The surface covered here is a largely helical face of HPr, the phosphocarrier protein of the phosphotransferase system in Bacillota, where a hydrophobic patch lies beside an arginine-bearing loop. The binder is a nanobody. All structures and binding effects are computed by a model, not measured.

Target: MKELQYVIKDSAGIHARPAGLLVKKAAEFSSKITLKKDGKSADARRLFAIMGLGAKQGENLTIEIDGADEDAAAEAFQAFLAENL

Starting nanobody: EVQLVESGGGLVQPGGSLRLSCAASGRTLGTYEMGWYRQAPGKGRELVAGISSDTGFKGYADSVKGRFTISRDNAKNTLYLQMNSLRPEDTAVYYCAFIDIYPSGGRYRYVVYWGQGTLVTVSS

Here is the predicted structure of the unmutated complex.
Amino acid sequence: MKELQYVIKDSAGIHARPAGLLVKKAAEFSSKITLKKDGKSADARRLFAIMGLGAKQGENLTIEIDGADEDAAAEAFQAFLAENL
Amino acid sequence: EVQLVESGGGLVQPGGSLRLSCAASGRTLGTYEMGWYRQAPGKGRELVAGISSDTGFKGYADSVKGRFTISRDNAKNTLYLQMNSLRPEDTAVYYCAFIDIYPSGGRYRYVVYWGQGTLVTVSS
Repeated sequence: MKELQYVIKDSAGIHARPAGLLVKKAAEFSSKITLKKDGKSADARRLFAIMGLGAKQGENLTIEIDGADEDAAAEAFQAFLAENL
Repeated sequence: EVQLVESGGGLVQPGGSLRLSCAASGRTLGTYEMGWYRQAPGKGRELVAGISSDTGFKGYADSVKGRFTISRDNAKNTLYLQMNSLRPEDTAVYYCAFIDIYPSGGRYRYVVYWGQGTLVTVSS
């Protein structure tokens, strides 16, 4: 299992556009990818679960990645987060 | 395998309200999401609001937050969109979407089922 920590920089948080891109990125991998914030969890493959997480600028997002391709997924998500959030 | 029937569209004046309904039937394969998308003339289809079946979390497009409320009646398998304080820019065909996600070929596959749409016109 891999775990990432990321502080959100986007002023609108995880709104519809970055959420849609995130879902597409997550679908490239077989690993289970879970986003966590303040005790709430969302499957990274579920658009409305991600948006409903309510993650805002300045909040810390935990990303858990567990599966056969978790190393590749973690690398890709690190880049995705820096570029889009 | 999933069938969606939207209703509730119509002509309404600015500031008015409408309630859209989407009745879903057929078998589900697991957890899913349902939502409303809309397409204005000459534009692409855009997200309006949705609900995830596994968490019950709701997502809204920024343009509709505070005016639209999504809900679901699980007993009737029906999705609702309450649209208040309607504006001319809300004029569009509104589509119900059922989004099923399942593993296939070492990845996850998304299958989206769409209704035929219901027209909402906001005009004085």

Numbering runs sequentially along each chain, without an antibody scheme. Each variant mutates the parent sequence, meaning the best nanobody so far, and is compared with it.

How would you describe the impact of I to L at position 51 on binding?

Result: Negative, most likely. In CDR2, I51 only grazes the target's F48, yet with leucine the model cannot place the nanobody confidently. So faint a contact does not explain the loss. The parent sequence stays.

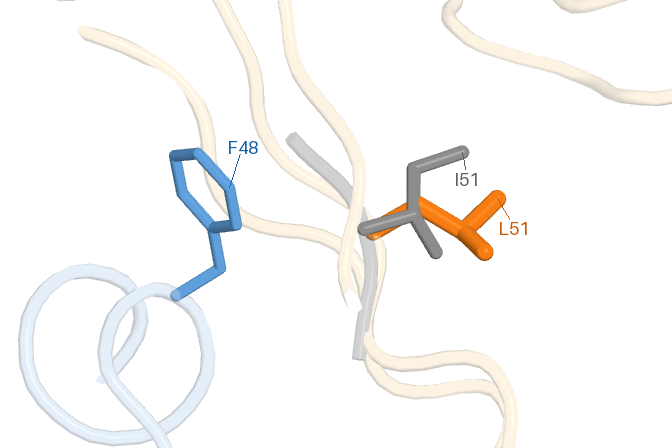
I to L at position 51 near the target's F48, with the old side chain gray, the new one orange and target residues blue. Only one of the repeated predictions is pictured each time, with dashes for its possible hydrogen bonds; the text goes by what most predictions agree on, which may be fewer bonds.

Is G to V at position 59 something I'd regret ordering, binding-wise?

Result: No, it is predicted to improve binding. This CDR2 glycine hardly reaches the target's F48 and M51, whereas valine packs against both, probably filling a hydrophobic gap. The nanobody's I99 also gains contact with F48 and its I101 with the target's R45, while its Y108 loses a hydrogen bond to R45. V59 joins the parent sequence.

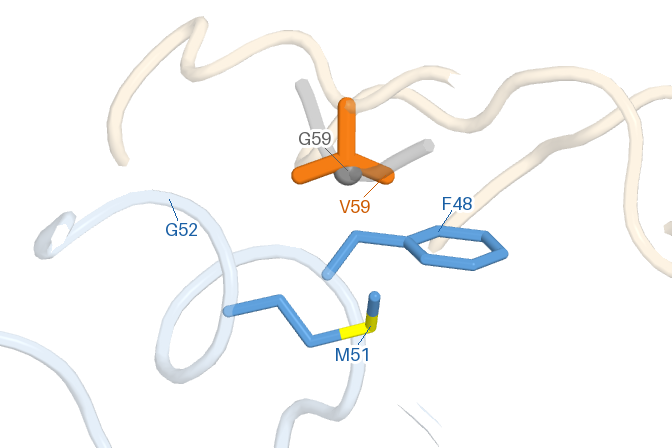
G to V at position 59, with the target's F48, M51 and G52.

What is the expected binding outcome of E to D at position 33?

Result: Probably diminished binding. E33, in CDR1, lies against the target's R46, L47 and F48 and hydrogen-bonds to the backbone of L47, F48 and A49. Aspartate still touches F48 and forms a salt bridge with R46, but seems too short for those backbone bonds. Among other shifts, the nanobody's F57 lets go of the target's K40, A49 and L53. E33 stays.

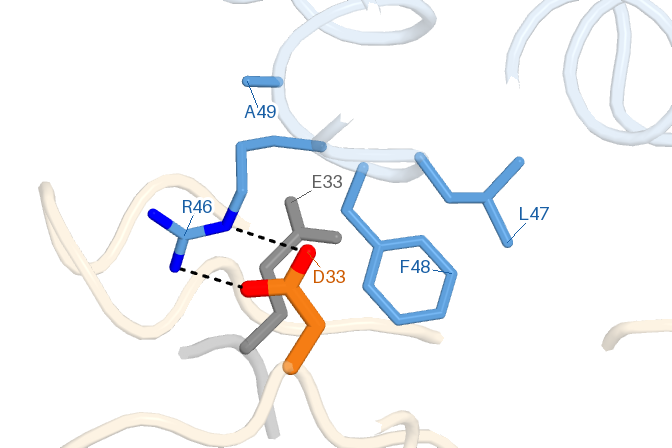
E to D at position 33, with the target's R46, L47, F48 and A49.

How would you describe the impact of Y to K at position 108 on binding?

Result: Strongly negative, most likely. Y108, in CDR3, rests on the target's A27, S30 and R45 and shares a backbone-to-backbone hydrogen bond with A27. Lysine yields no reliable pose, perhaps because it lacks the ring's broad surface and brings positive charge near R45. Tyrosine is kept.

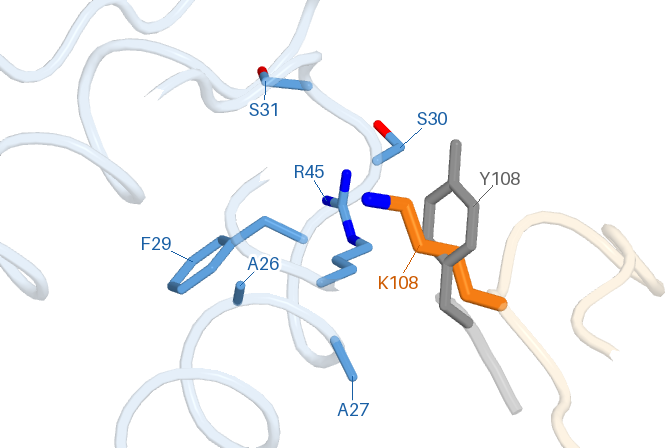
Y to K at position 108, laid onto the parent's pose, with the target's A26, A27, F29, S30, S31 and R45.

Is G to H at position 35 something I'd regret ordering, binding-wise?

Result: Probably; predicted binding gets much worse. G35, in CDR1, just brushes the target's F48, and with histidine the model settles on no convincing complex. A bulky ring may take up space that F48 needs. Glycine remains.

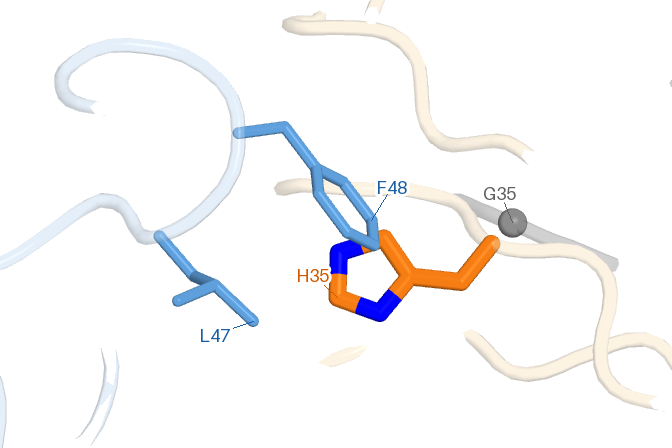
G to H at position 35, laid onto the parent's pose, with the target's L47 and F48.

What is the expected binding outcome of Y to I at position 108?

Result: Probably greatly diminished binding. Tyrosine's contacts with the target's A27, S30 and R45 again give way to an uncertain pose. Isoleucine is uncharged, so charge cannot account for both losses here; the missing flat aromatic ring is the likelier common cause. Y108 stays.

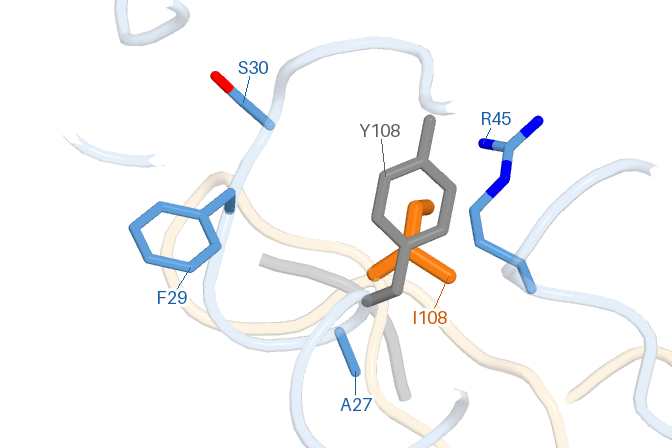
Y to I at position 108, with the target's A27, F29, S30 and R45.

How would you describe the impact of D to S at position 54 on binding?

Result: Negligible, most likely. D54, in CDR2, packs against the target's R46 and forms a salt bridge with it, while serine only skims R46 and A49. The bridge seems to add little, perhaps because water competes for both charges. The parent sequence is unchanged.

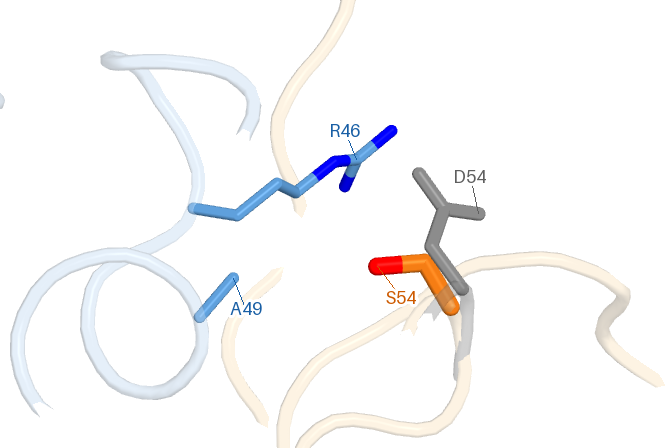
D to S at position 54, with the target's R46 and A49.

Is I to R at position 101 something I'd regret ordering, binding-wise?

Result: Probably; binding is predicted to fall sharply. I101, in CDR3, leans on the target's R45, and with arginine the docking becomes uncertain. A long, positive side chain plausibly crowds or repels R45, where a compact hydrocarbon sits comfortably. Isoleucine is retained.

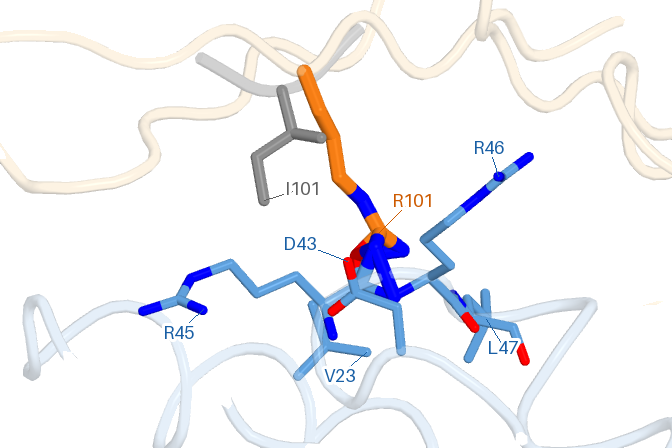
I to R at position 101, with the target's V23, D43, R45, R46 and L47.

What is the expected binding outcome of E to L at position 33?

Result: Probably far weaker binding, with no trustworthy pose. Leucine's side chain cannot make glutamate's hydrogen bonds to the target backbone at L47, F48 and A49. Together with the aspartate variant, this suggests a need for both reach and a hydrogen-bond acceptor. E33 stays.

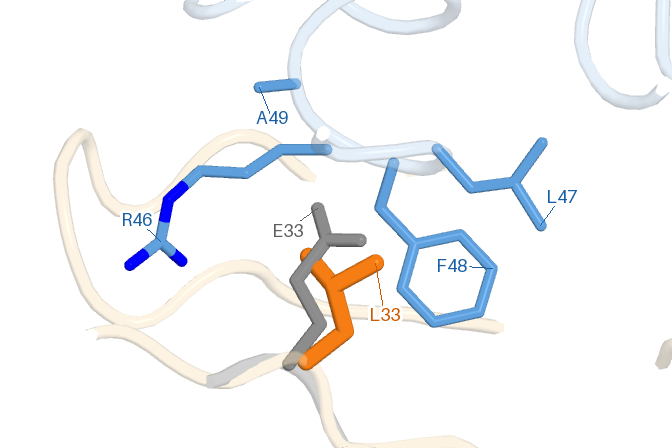
E to L at position 33, laid onto the parent's pose, with the target's R46, L47, F48 and A49.

How would you describe the impact of S to T at position 52 on binding?

Result: Negative, most likely. The nanobody's S52, in CDR2, nestles against the target's F48 and A49, but threonine holds only F48. Nearby, D54 stops packing against the target's R46, and F57 leaves the target's K40 and A49. The extra methyl group may nudge the loop away. Serine is kept.

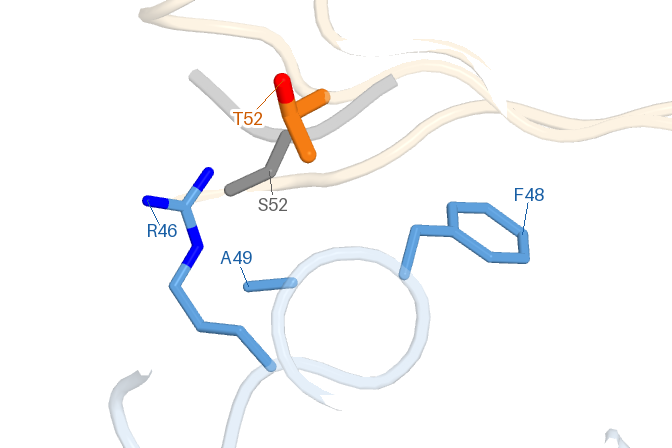
S to T at position 52, with the target's R46, F48 and A49.

Is T to P at position 55 something I'd regret ordering, binding-wise?

Result: Not really; predicted binding is about the same. T55, in CDR2, lightly touches the target's S41 and A49, and proline makes no lasting contact. The nanobody's D54 loses its packing and salt bridge with the target's R46, again suggesting that this pairing is dispensable. The parent sequence keeps T55.

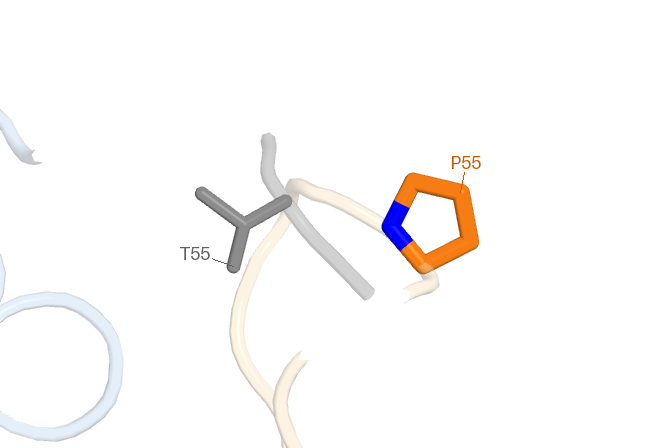
T to P at position 55, with the old binder laid onto the new pose and no target residue close enough to draw.

What is the expected binding outcome of S to R at position 52?

Result: Probably greatly diminished binding. Where serine fits against the target's F48 and A49, arginine leaves the model without a dependable pose. As with threonine, poor fit is a plausible cause, and positive charge near the target's R46 may compound it. S52 stays.

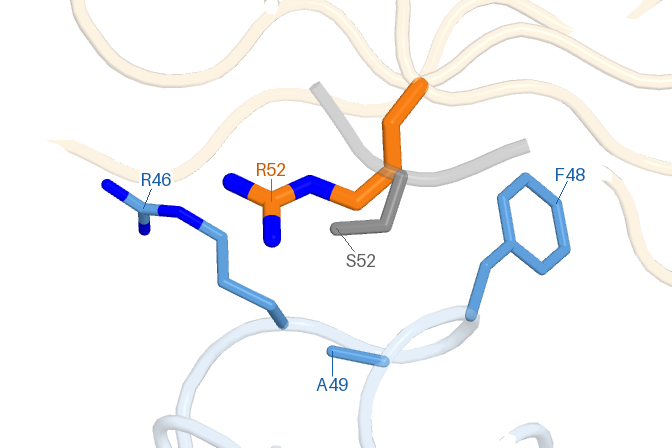
S to R at position 52, with the target's R46, F48 and A49.

How would you describe the impact of I to A at position 51 on binding?

Result: Negligible, most likely. Alanine grazes the target's F48 just as isoleucine does. A large side chain therefore seems unnecessary, and the leucine result may reflect an awkward shape within the nanobody. I51 remains.

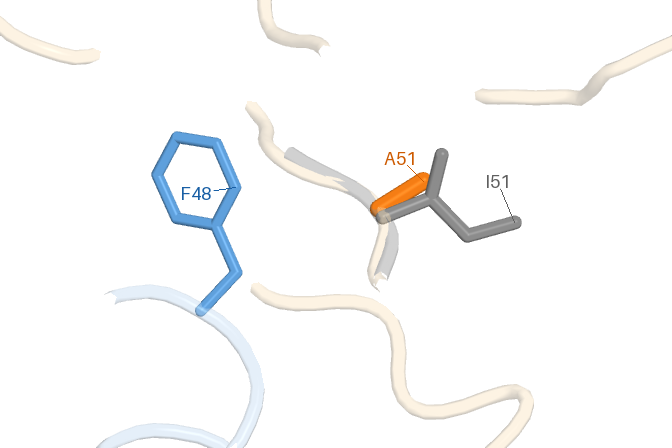
I to A at position 51, with the target's F48.

Is Y to L at position 110 something I'd regret ordering, binding-wise?

Result: No, binding is expected to improve. Y110, in CDR3, packs against the target's V23, which leucine hardly touches. The contacts do not explain the gain, though a smaller side chain might let the loop settle more easily. L110 enters the parent sequence.

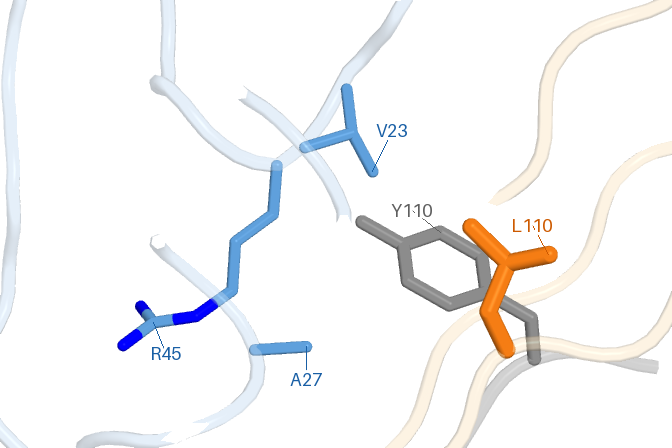
Y to L at position 110, with the target's V23, A27 and R45.

What is the expected binding outcome of T to R at position 31?

Result: Probably improved binding. T31, in CDR1, rests against the target's R46, whereas R31 hydrogen-bonds to it through its own backbone. Elsewhere, the nanobody's T55 gains packing with the target's A49, while E33 loses packing with the target's L47 and I99 with F48. Since any residue can offer that backbone bond, the benefit may come from how the loop sits. R31 is carried forward.

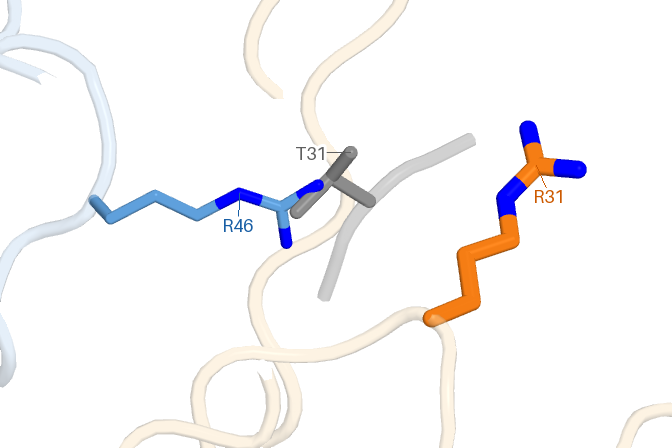
T to R at position 31, with the target's R46.

How would you describe the impact of S to D at position 52 on binding?

Result: Negligible, most likely. Aspartate preserves serine's contacts with the target's F48 and A49 and adds a salt bridge to R46. The backbone hydrogen bond to R46 passes from the nanobody's R31 to its Y32, and R31's positive charge ends up close to R46. These effects may cancel, and S52 stays.

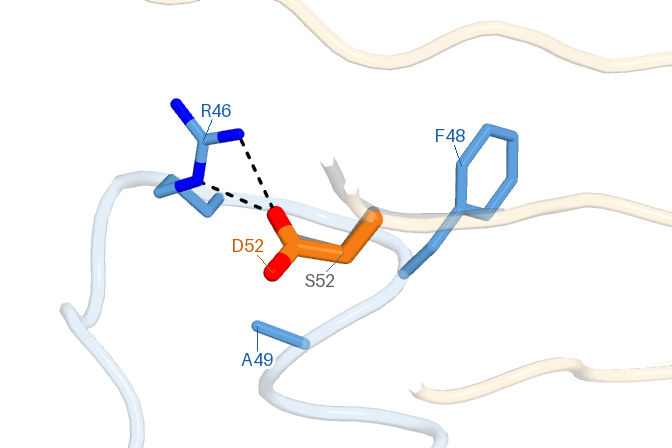
S to D at position 52, with the target's R46, F48 and A49.

The best design overall carries G to V at position 59, Y to L at position 110 and T to R at position 31. It is predicted to bind far better than the starting nanobody, with a confidently modelled interface.

Final nanobody: EVQLVESGGGLVQPGGSLRLSCAASGRTLGRYEMGWYRQAPGKGRELVAGISSDTGFKVYADSVKGRFTISRDNAKNTLYLQMNSLRPEDTAVYYCAFIDIYPSGGRYRLVVYWGQGTLVTVSS

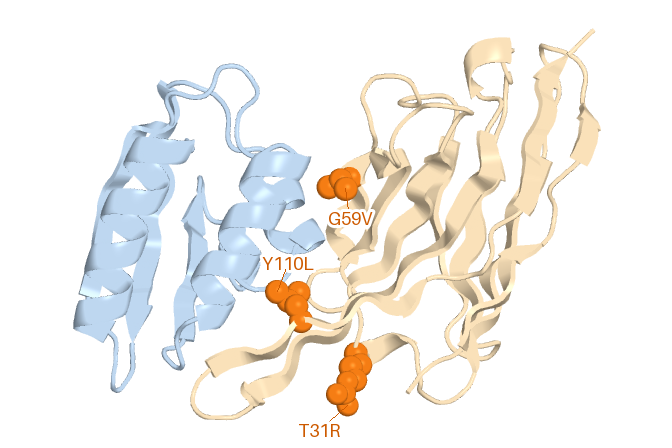
The whole final complex, with the target pale blue, the binder pale orange and side chains that differ from the start as orange spheres.

Against this target, the predictions favor hydrophobic cover for its F48 and M51, supplied by the nanobody's V59 and framework L47, with F57 spanning the target's K40, A49, G52 and L53. They favor glutamate at nanobody position 33, long enough to hydrogen-bond to the target backbone from L47 to A49. Near F48, they prefer glycine to histidine at position 35, and a short side chain without threonine's early branch, such as serine or aspartate, at 52.

Beside the target's R45, they favor the aromatic Y108 and the compact, uncharged I101. Leucine does better than tyrosine at nanobody position 110, and arginine better than threonine at 31, while positions 54 and 55 tolerate the mutations tried.

The predictions argue against positive charge at nanobody positions 52, 101 and 108, leucine at 51, and giving up E33 or Y108. They also give little reason to chase salt bridges with the target's R46, since no variant that adds one is predicted to bind better.